Reading a nanobody interface on prefoldin subunit 4

How does a binder grip a surface where acidic side chains lie among oily and aromatic ones? Charges need partners or water, while nonpolar patches favor burial. That is the problem posed by this site on prefoldin subunit 4 from Agaricomycotina, where helices run beside strands and loops. Every structure and binding outcome here is predicted rather than measured.

Target sequence: MSLLPPEEEGDGVEVAWEDQQRINTFSKLNNRLSDIQDLLKAKNEEKEYYDDLSTELELADEDDPQPVMYKIGEAFFYLPLRDARRQLKGDLKKYEKEIEGLESKAEECEKGMKELKVLLYAKFGKQINLETTS

Starting nanobody: EVQLVESGGGLVQPGGSLRLSCTASGMYFLIKELGWYRQAPGNQRELAATITIKGSTNYADSVKGRFTISRDKNTVYLQMNSLKPEDTAVYYCHLIRKSYSSDLYDYWGQGTQVTVSS

Predicted complex (target, then binder):
Amino acid sequence: MSLLPPEEEGDGVEVAWEDQQRINTFSKLNNRLSDIQDLLKAKNEEKEYYDDLSTELELADEDDPQPVMYKIGEAFFYLPLRDARRQLKGDLKKYEKEIEGLESKAEECEKGMKELKVLLYAKFGKQINLETTS
Amino acid sequence: EVQLVESGGGLVQPGGSLRLSCTASGMYFLIKELGWYRQAPGNQRELAATITIKGSTNYADSVKGRFTISRDKNTVYLQMNSLKPEDTAVYYCHLIRKSYSSDLYDYWGQGTQVTVSS
Repeated sequence: MSLLPPEEEGDGVEVAWEDQQRINTFSKLNNRLSDIQDLLKAKNEEKEYYDDLSTELELADEDDPQPVMYKIGEAFFYLPLRDARRQLKGDLKKYEKEIEGLESKAEECEKGMKELKVLLYAKFGKQINLETTS
Repeated sequence: EVQLVESGGGLVQPGGSLRLSCTASGMYFLIKELGWYRQAPGNQRELAATITIKGSTNYADSVKGRFTISRDKNTVYLQMNSLKPEDTAVYYCHLIRKSYSSDLYDYWGQGTQVTVSS
């Protein structure tokens, strides 16, 4: 398997089975990272709504009888202000933990990809392109 | 059901001041923007001032430096100083809410008359 035409004495760099395995692993990590980034985008957008709602509810008087329209699962409920604040605090913590978990997994993918880049570029140099574009 | 109730309108001499207030009632929800629009007889409704959830304000050029919009919870205020006959209009409270699906819904008050006349 040749990645580029040789420009020197006709000798090419051979792609060993181990190199093919590293390239395959890099591709799997890249796909997984892309999936995690999509999940992170969705989770951060959802959390943004709850962050903004938290700011609104912090200004409300505890004695105000007006309910809060709050989404639980796929249903909407009209919660008393105190219950809405409690639920919101819990939901924000849940989003924070989920986002932190996804960020940690993305970091693991990036670290693995960086390690594979070092190995593959050391062997193939400019004959291989592992750069990803957004 | 969301309702907007304005108050504070009336008759004032040129150079005078008025303070409009508007309270949103019915339920709590995410407010993206609150504001005041005005409509003089025979004219289209036009923006006077707006304030966002984060406190950012926007004013029509014709009222800058004379009007101040502020917010306290679900109530928005418009402090109108140095009033001119040209400010005579019905002032409408306007609210934009954001749904969980990011759709925007707007609500209007019934309006309060402001008359500036000597």

Numbering is sequential along each chain and follows no antibody scheme. Swaps are always in the binder, and each design is compared with the template, the best design so far. At the outset, binder CDR1 lies along a target strand and the neighboring helix, CDR2 meets that helix, and CDR3 reaches both. Framework R71 and K73 form salt bridges with target E56 and D61.

1. How does predicted binding shift, if at all, with R97K in CDR3? Result: It doesn't shift appreciably, and the template stays. Arginine only grazes target M69, and lysine does the same. Both are long and positively charged, which may make them interchangeable near this acidic surface.

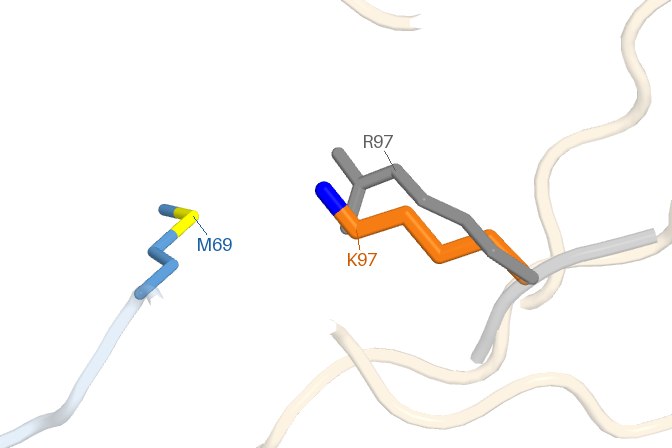
R97K beside target M69, with the old side chain gray, the new one orange and target residues blue. Here and below, any dashes link polar atoms that lie close in one sampled model; the discussion ignores those that don't recur across predictions.

2. Weaker or stronger in prediction: the binder with Y100P in CDR3? Result: Neither, so the template stays. Tyrosine rests against target Y49, Y50, Y70, K71 and F76 and hydrogen-bonds to the backbone of M69 and K71. The proline variant cannot be placed reliably, so the tie is uncertain and has no explanation in the contacts.

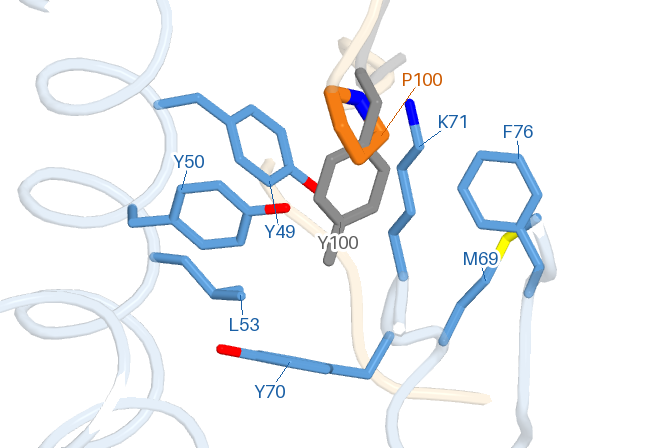
Y100P with target Y49, Y50, K71 and F76.

3. Consider L30A + S101L. Does the pair raise, lower or preserve predicted binding? Result: Raises it, and this becomes the template. In CDR1, leucine 30 lies against target Y49 and D52, whereas alanine meets Y49 and L53. In CDR3, serine 101 has no lasting partner, and leucine brushes target E74.

Binder K98 gains a salt bridge to target E48 and contact with Y49, and binder R97 settles against target M69. Binder K73 loses its salt bridge, and Y100 leaves target Y49 and Y50. A smaller residue 30 may let the loops reseat, but neither swap is tested alone.

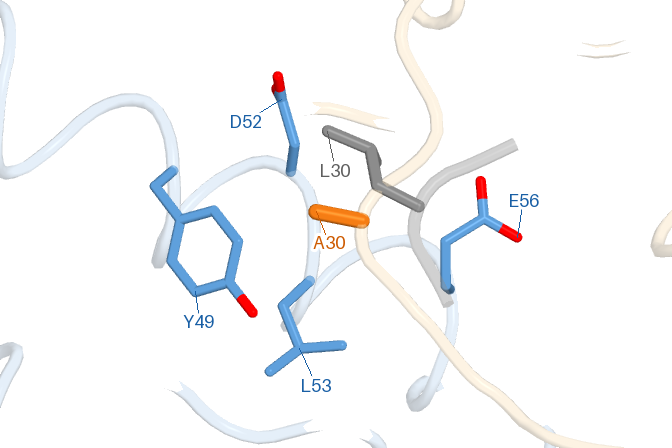
L30A with target Y49, D52, L53 and E56.

4. Which way does R97Y in CDR3 move computed binding, if at all? Result: Sharply downward, and the template stays. Arginine lies against target M69, while the tyrosine variant has no dependable docking position. Losing the charge or adding a rigid ring could be responsible.

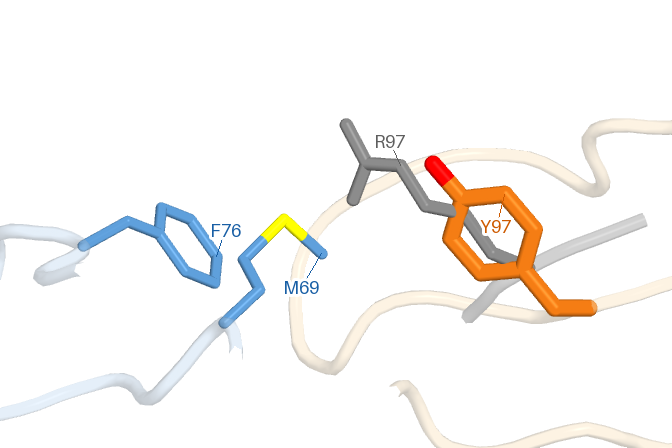
R97Y with target M69 and F76.

5. Is the binder with Y100V in CDR3 expected to be weaker or stronger? Result: Stronger, and it becomes the template. Tyrosine now contacts target K71, E74 and F76. Valine keeps these and adds A75. A compact, nonpolar side chain may nestle more easily against this turn between strands, where a ring seems unnecessary.

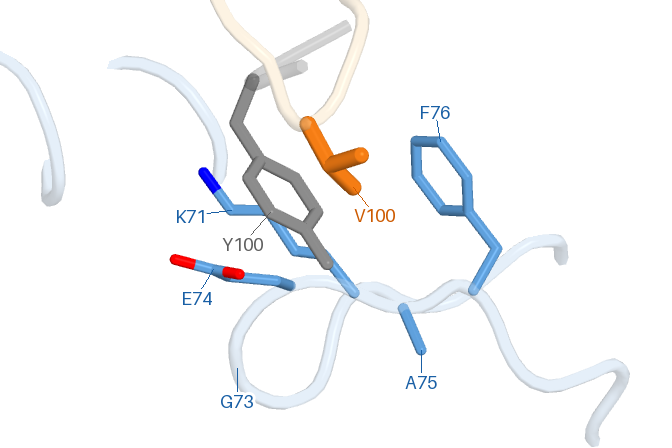
Y100V with target K71, E74, A75 and F76.

6. Take L34M + I53S + S102L. Is modelled binding raised, lowered or preserved? Result: Raised, and all three swaps enter the template. Residue 34 in CDR1 makes no lasting target contact either way. In CDR2, serine 53 keeps isoleucine's contact with target D52 and adds a hydrogen bond, as a hydroxyl can with a carboxylate. In CDR3, leucine 102 reaches target E46 and K71, where serine has no steady partner.

Binder K32 gains a salt bridge to target E48, and L101 settles against target E74. Binder V100 trades packing against target K71 for a backbone hydrogen bond, while K98 loses its hold on target Y49 and D52. No single swap can take the credit.

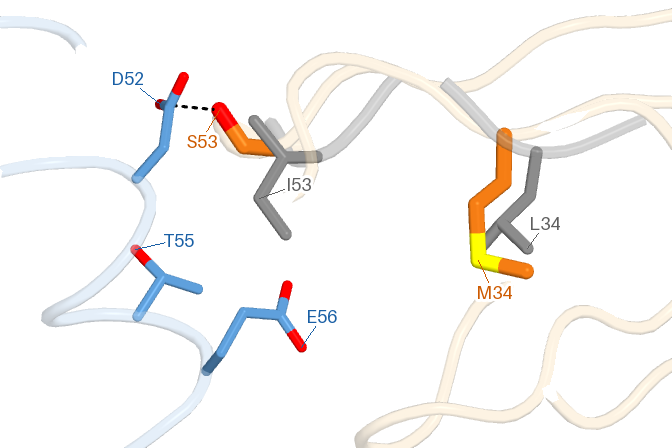
I53S and L34M with target D52, T55 and E56.

7. How does predicted binding respond to Y28N + I31M + L102Y? Result: It falls steeply, and the template stays. In CDR1, Y28 sits among target L57, A60, D64, Q66 and V68, hydrogen-bonds to D64, and pairs its backbone with P67 and M69. Binder I31 leans on target E56, and L102 on target E46 and K71. The variant's placement is uncertain. Small, polar asparagine probably cannot fill the ring's space, though any of the swaps may contribute.

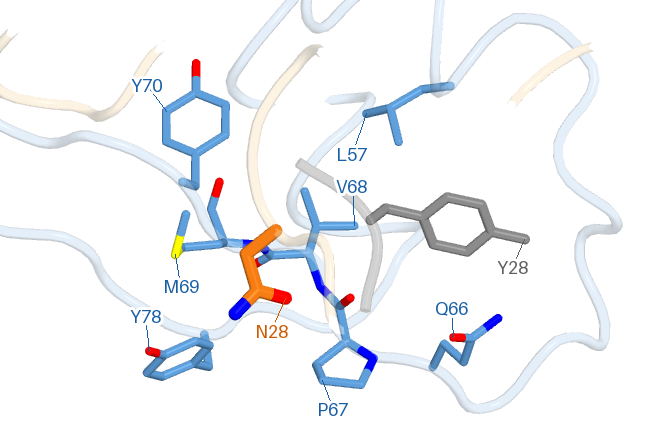
Y28N, laid onto the template's pose, with target L57, Q66, P67 and V68.

8. Weaker or stronger, as modelled: I31L + K54V + L102F? Result: Much weaker, so the template stays. The swaps alter the branching against target E56, remove a CDR2 lysine that skims target E48 and D52, and put a ring where leucine meets target E46 and K71. Poorer fit and lost charge attraction are both plausible, but no reliable complex emerges to distinguish them.

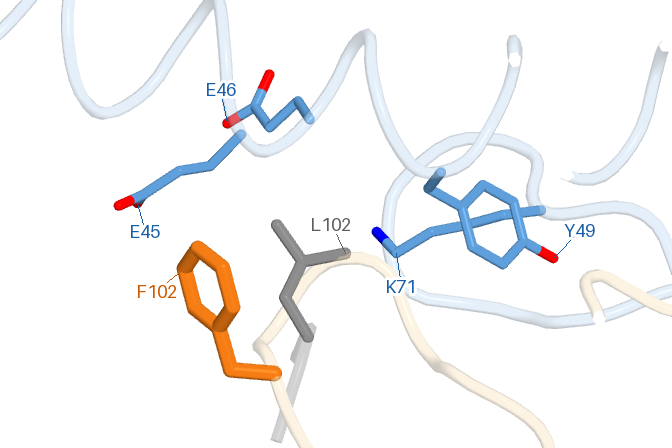
L102F with target E45, E46, Y49 and K71.

9. Consider I31S + K98R. Does it raise, lower or preserve computed binding? Result: Lowers it greatly, and the template stays. In CDR3, arginine keeps lysine's salt bridge to target E48, adds another to D52, and lies against Y49 and D52. In CDR1, serine only grazes target D52 and E56, where isoleucine rests firmly on E56. That lost packing may outweigh the new charge pairing, although arginine could carry its own cost.

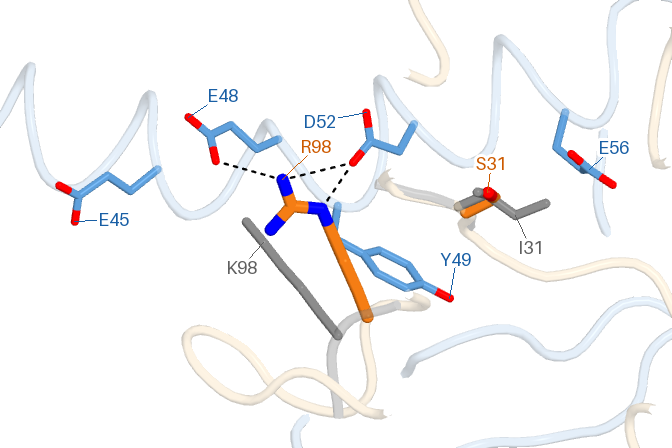
K98R and I31S with target E48, Y49, D52 and E56.

10. What shift, if any, is predicted for G26E + F29L + I31F in CDR1? Result: A large one downward, so the template stays. Binder G26 makes a backbone hydrogen bond to target Q66, F29 covers target M69, and I31 meets target E56. The variant finds no convincing pose. Glutamate restricts the backbone and brings negative charge toward an acidic target, while the other swaps redistribute bulk. Any of these could unsettle the loop.

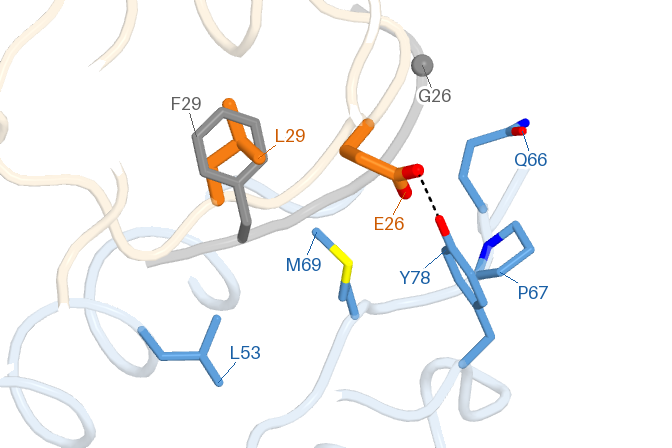
G26E and F29L with target Q66, P67, M69 and Y78.

11. Should the binder with I31P + L102P be weaker or stronger in prediction? Result: Far weaker, and the template stays. The replaced residues contact target E56 from CDR1 and target E46 and K71 from CDR3, and the variant's position is unresolved. Proline removes a backbone hydrogen-bond donor and limits rotation, so it may distort either loop.

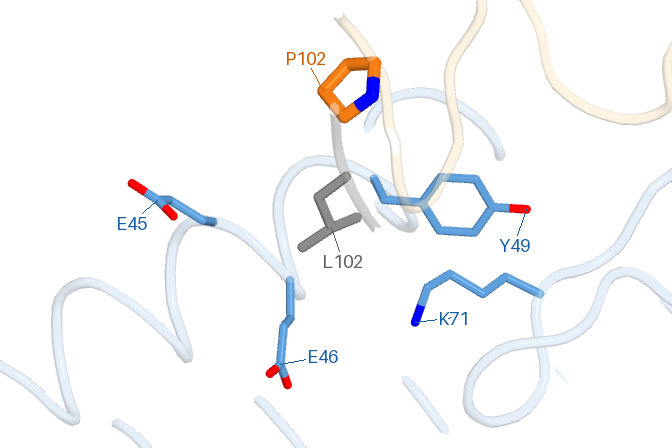
L102P, laid onto the template's pose, with target E45, E46, Y49 and K71.

12. Take G26F + Y28T + I31V in CDR1. Is expected binding raised, lowered or preserved? Result: Lowered substantially, and the template stays. The swaps add bulk beside target Q66, remove the ring between target L57 and V68, and shorten the side chain against target E56. Lost packing is a reasonable guess, but the docking is too doubtful to show it.

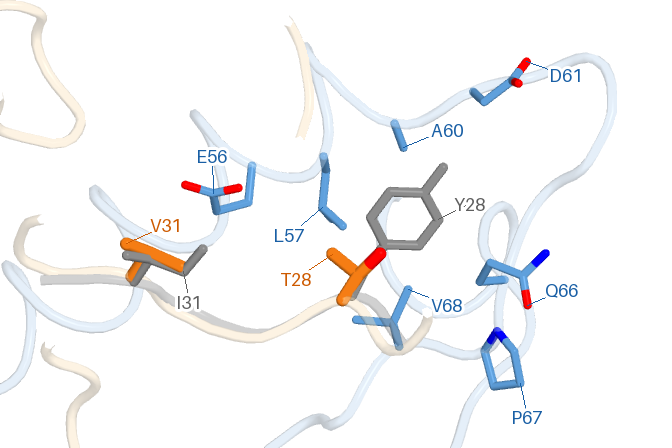
Y28T and I31V with target E56, L57, A60 and V68.

13. How does modelled binding shift, if at all, with Y28L in CDR1? Result: It shifts far downward, and the template stays. Leucine keeps tyrosine's contacts with target L57 and V68 and the backbone pairing with P67 and M69. It loses A60, Q66 and D64, including the hydrogen bond to D64. In CDR3, V100 also loses its bond to target K71 and contact with A75, and L101 leaves target E74. This lone swap suggests that greasiness is not enough, and that tyrosine's reach and hydroxyl matter.

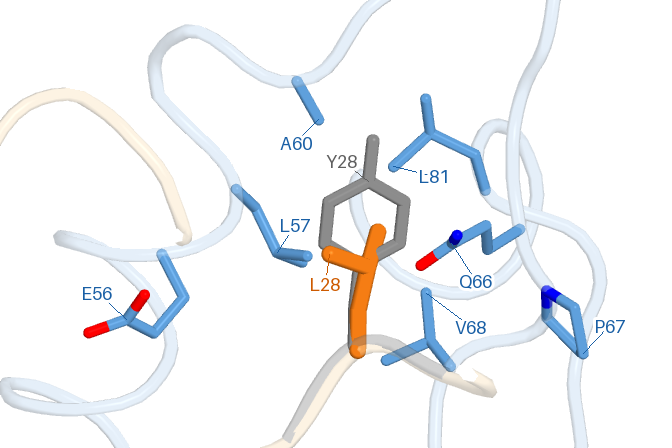
Y28L with target L57, A60, Q66 and V68.

14. Weaker or stronger by prediction: the binder with K98Y in CDR3? Result: Stronger, and it becomes the template. Lysine's salt bridge to target E48 gives way to a ring that lies against Y49 and D52 and hydrogen-bonds to D52. Binder L102 also reaches target Y49, while R97 loosens from target M69. Aromatic packing with a polar tip may be worth more than the salt bridge, especially as binder K32 still pairs with target E48.

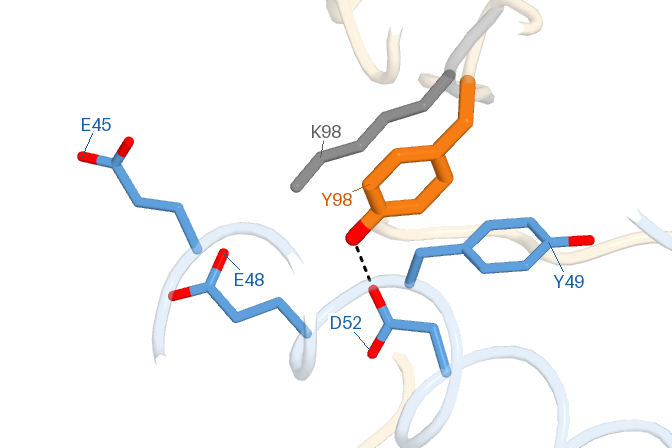
K98Y with target E45, E48, Y49 and D52.

15. Consider R97N in CDR3. Does it raise, lower or preserve predicted binding? Result: Lowers it markedly, so the template stays. Both side chains merely brush target M69, so direct contact does not explain the drop. Nearby, V100 loses its bond to target K71 and contact with A75, and L102 leaves target E46. Since lysine is tolerated and tyrosine and asparagine are not, a long, positive side chain may support the loop or attract the acidic target.

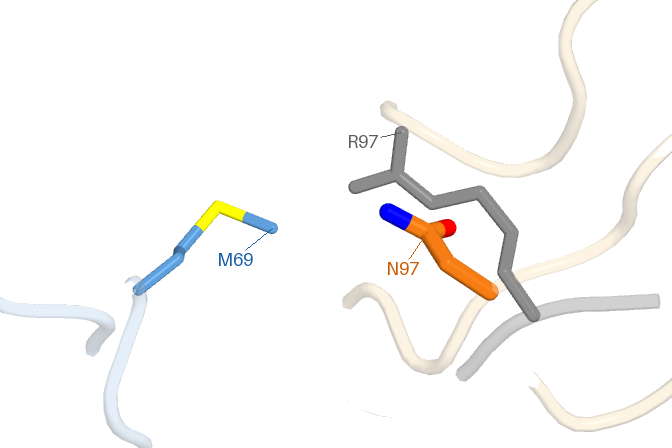
R97N beside target M69.

Design 14 is the best overall, carrying L30A + L34M + I53S + K98Y + Y100V + S101L + S102L. It is predicted to bind far better than the starting nanobody, with a confidently modelled interface.

Final sequence: EVQLVESGGGLVQPGGSLRLSCTASGMYFAIKEMGWYRQAPGNQRELAATITSKGSTNYADSVKGRFTISRDKNTVYLQMNSLKPEDTAVYYCHLIRYSVLLDLYDYWGQGTQVTVSS

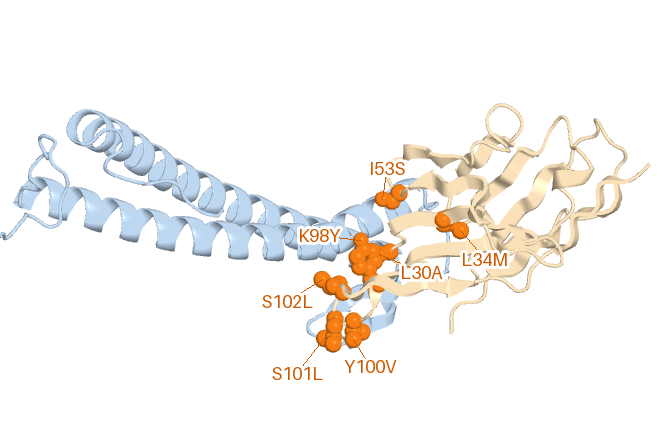
The whole final complex, with the target pale blue, the binder pale orange and side chains that differ from the start as orange spheres.

What does this target want from a binder? The predictions favor a CDR1 anchored by Y28, which fills the space by target L57 and V68, bonds to D64, and pairs its backbone with the target strand. Binder M27 and F29 cover target M69. In CDR3, they favor a long, positive residue at 97, tyrosine at 98 against target Y49 and D52, and compact valine at 100 beside target A75 and F76.

With less certainty, since these swaps arrive in groups, they favor alanine at 30, serine at 53 and leucines at 101 and 102. Binder K32, R71 and K73 supply positive partners for target E48, E56 and D61.

The predictions argue against shrinking Y28 or putting tyrosine or asparagine at 97, and added salt bridges alone do not guarantee a gain. Keeping I31 is prudent: every design that replaces it fares much worse, although none changes it alone.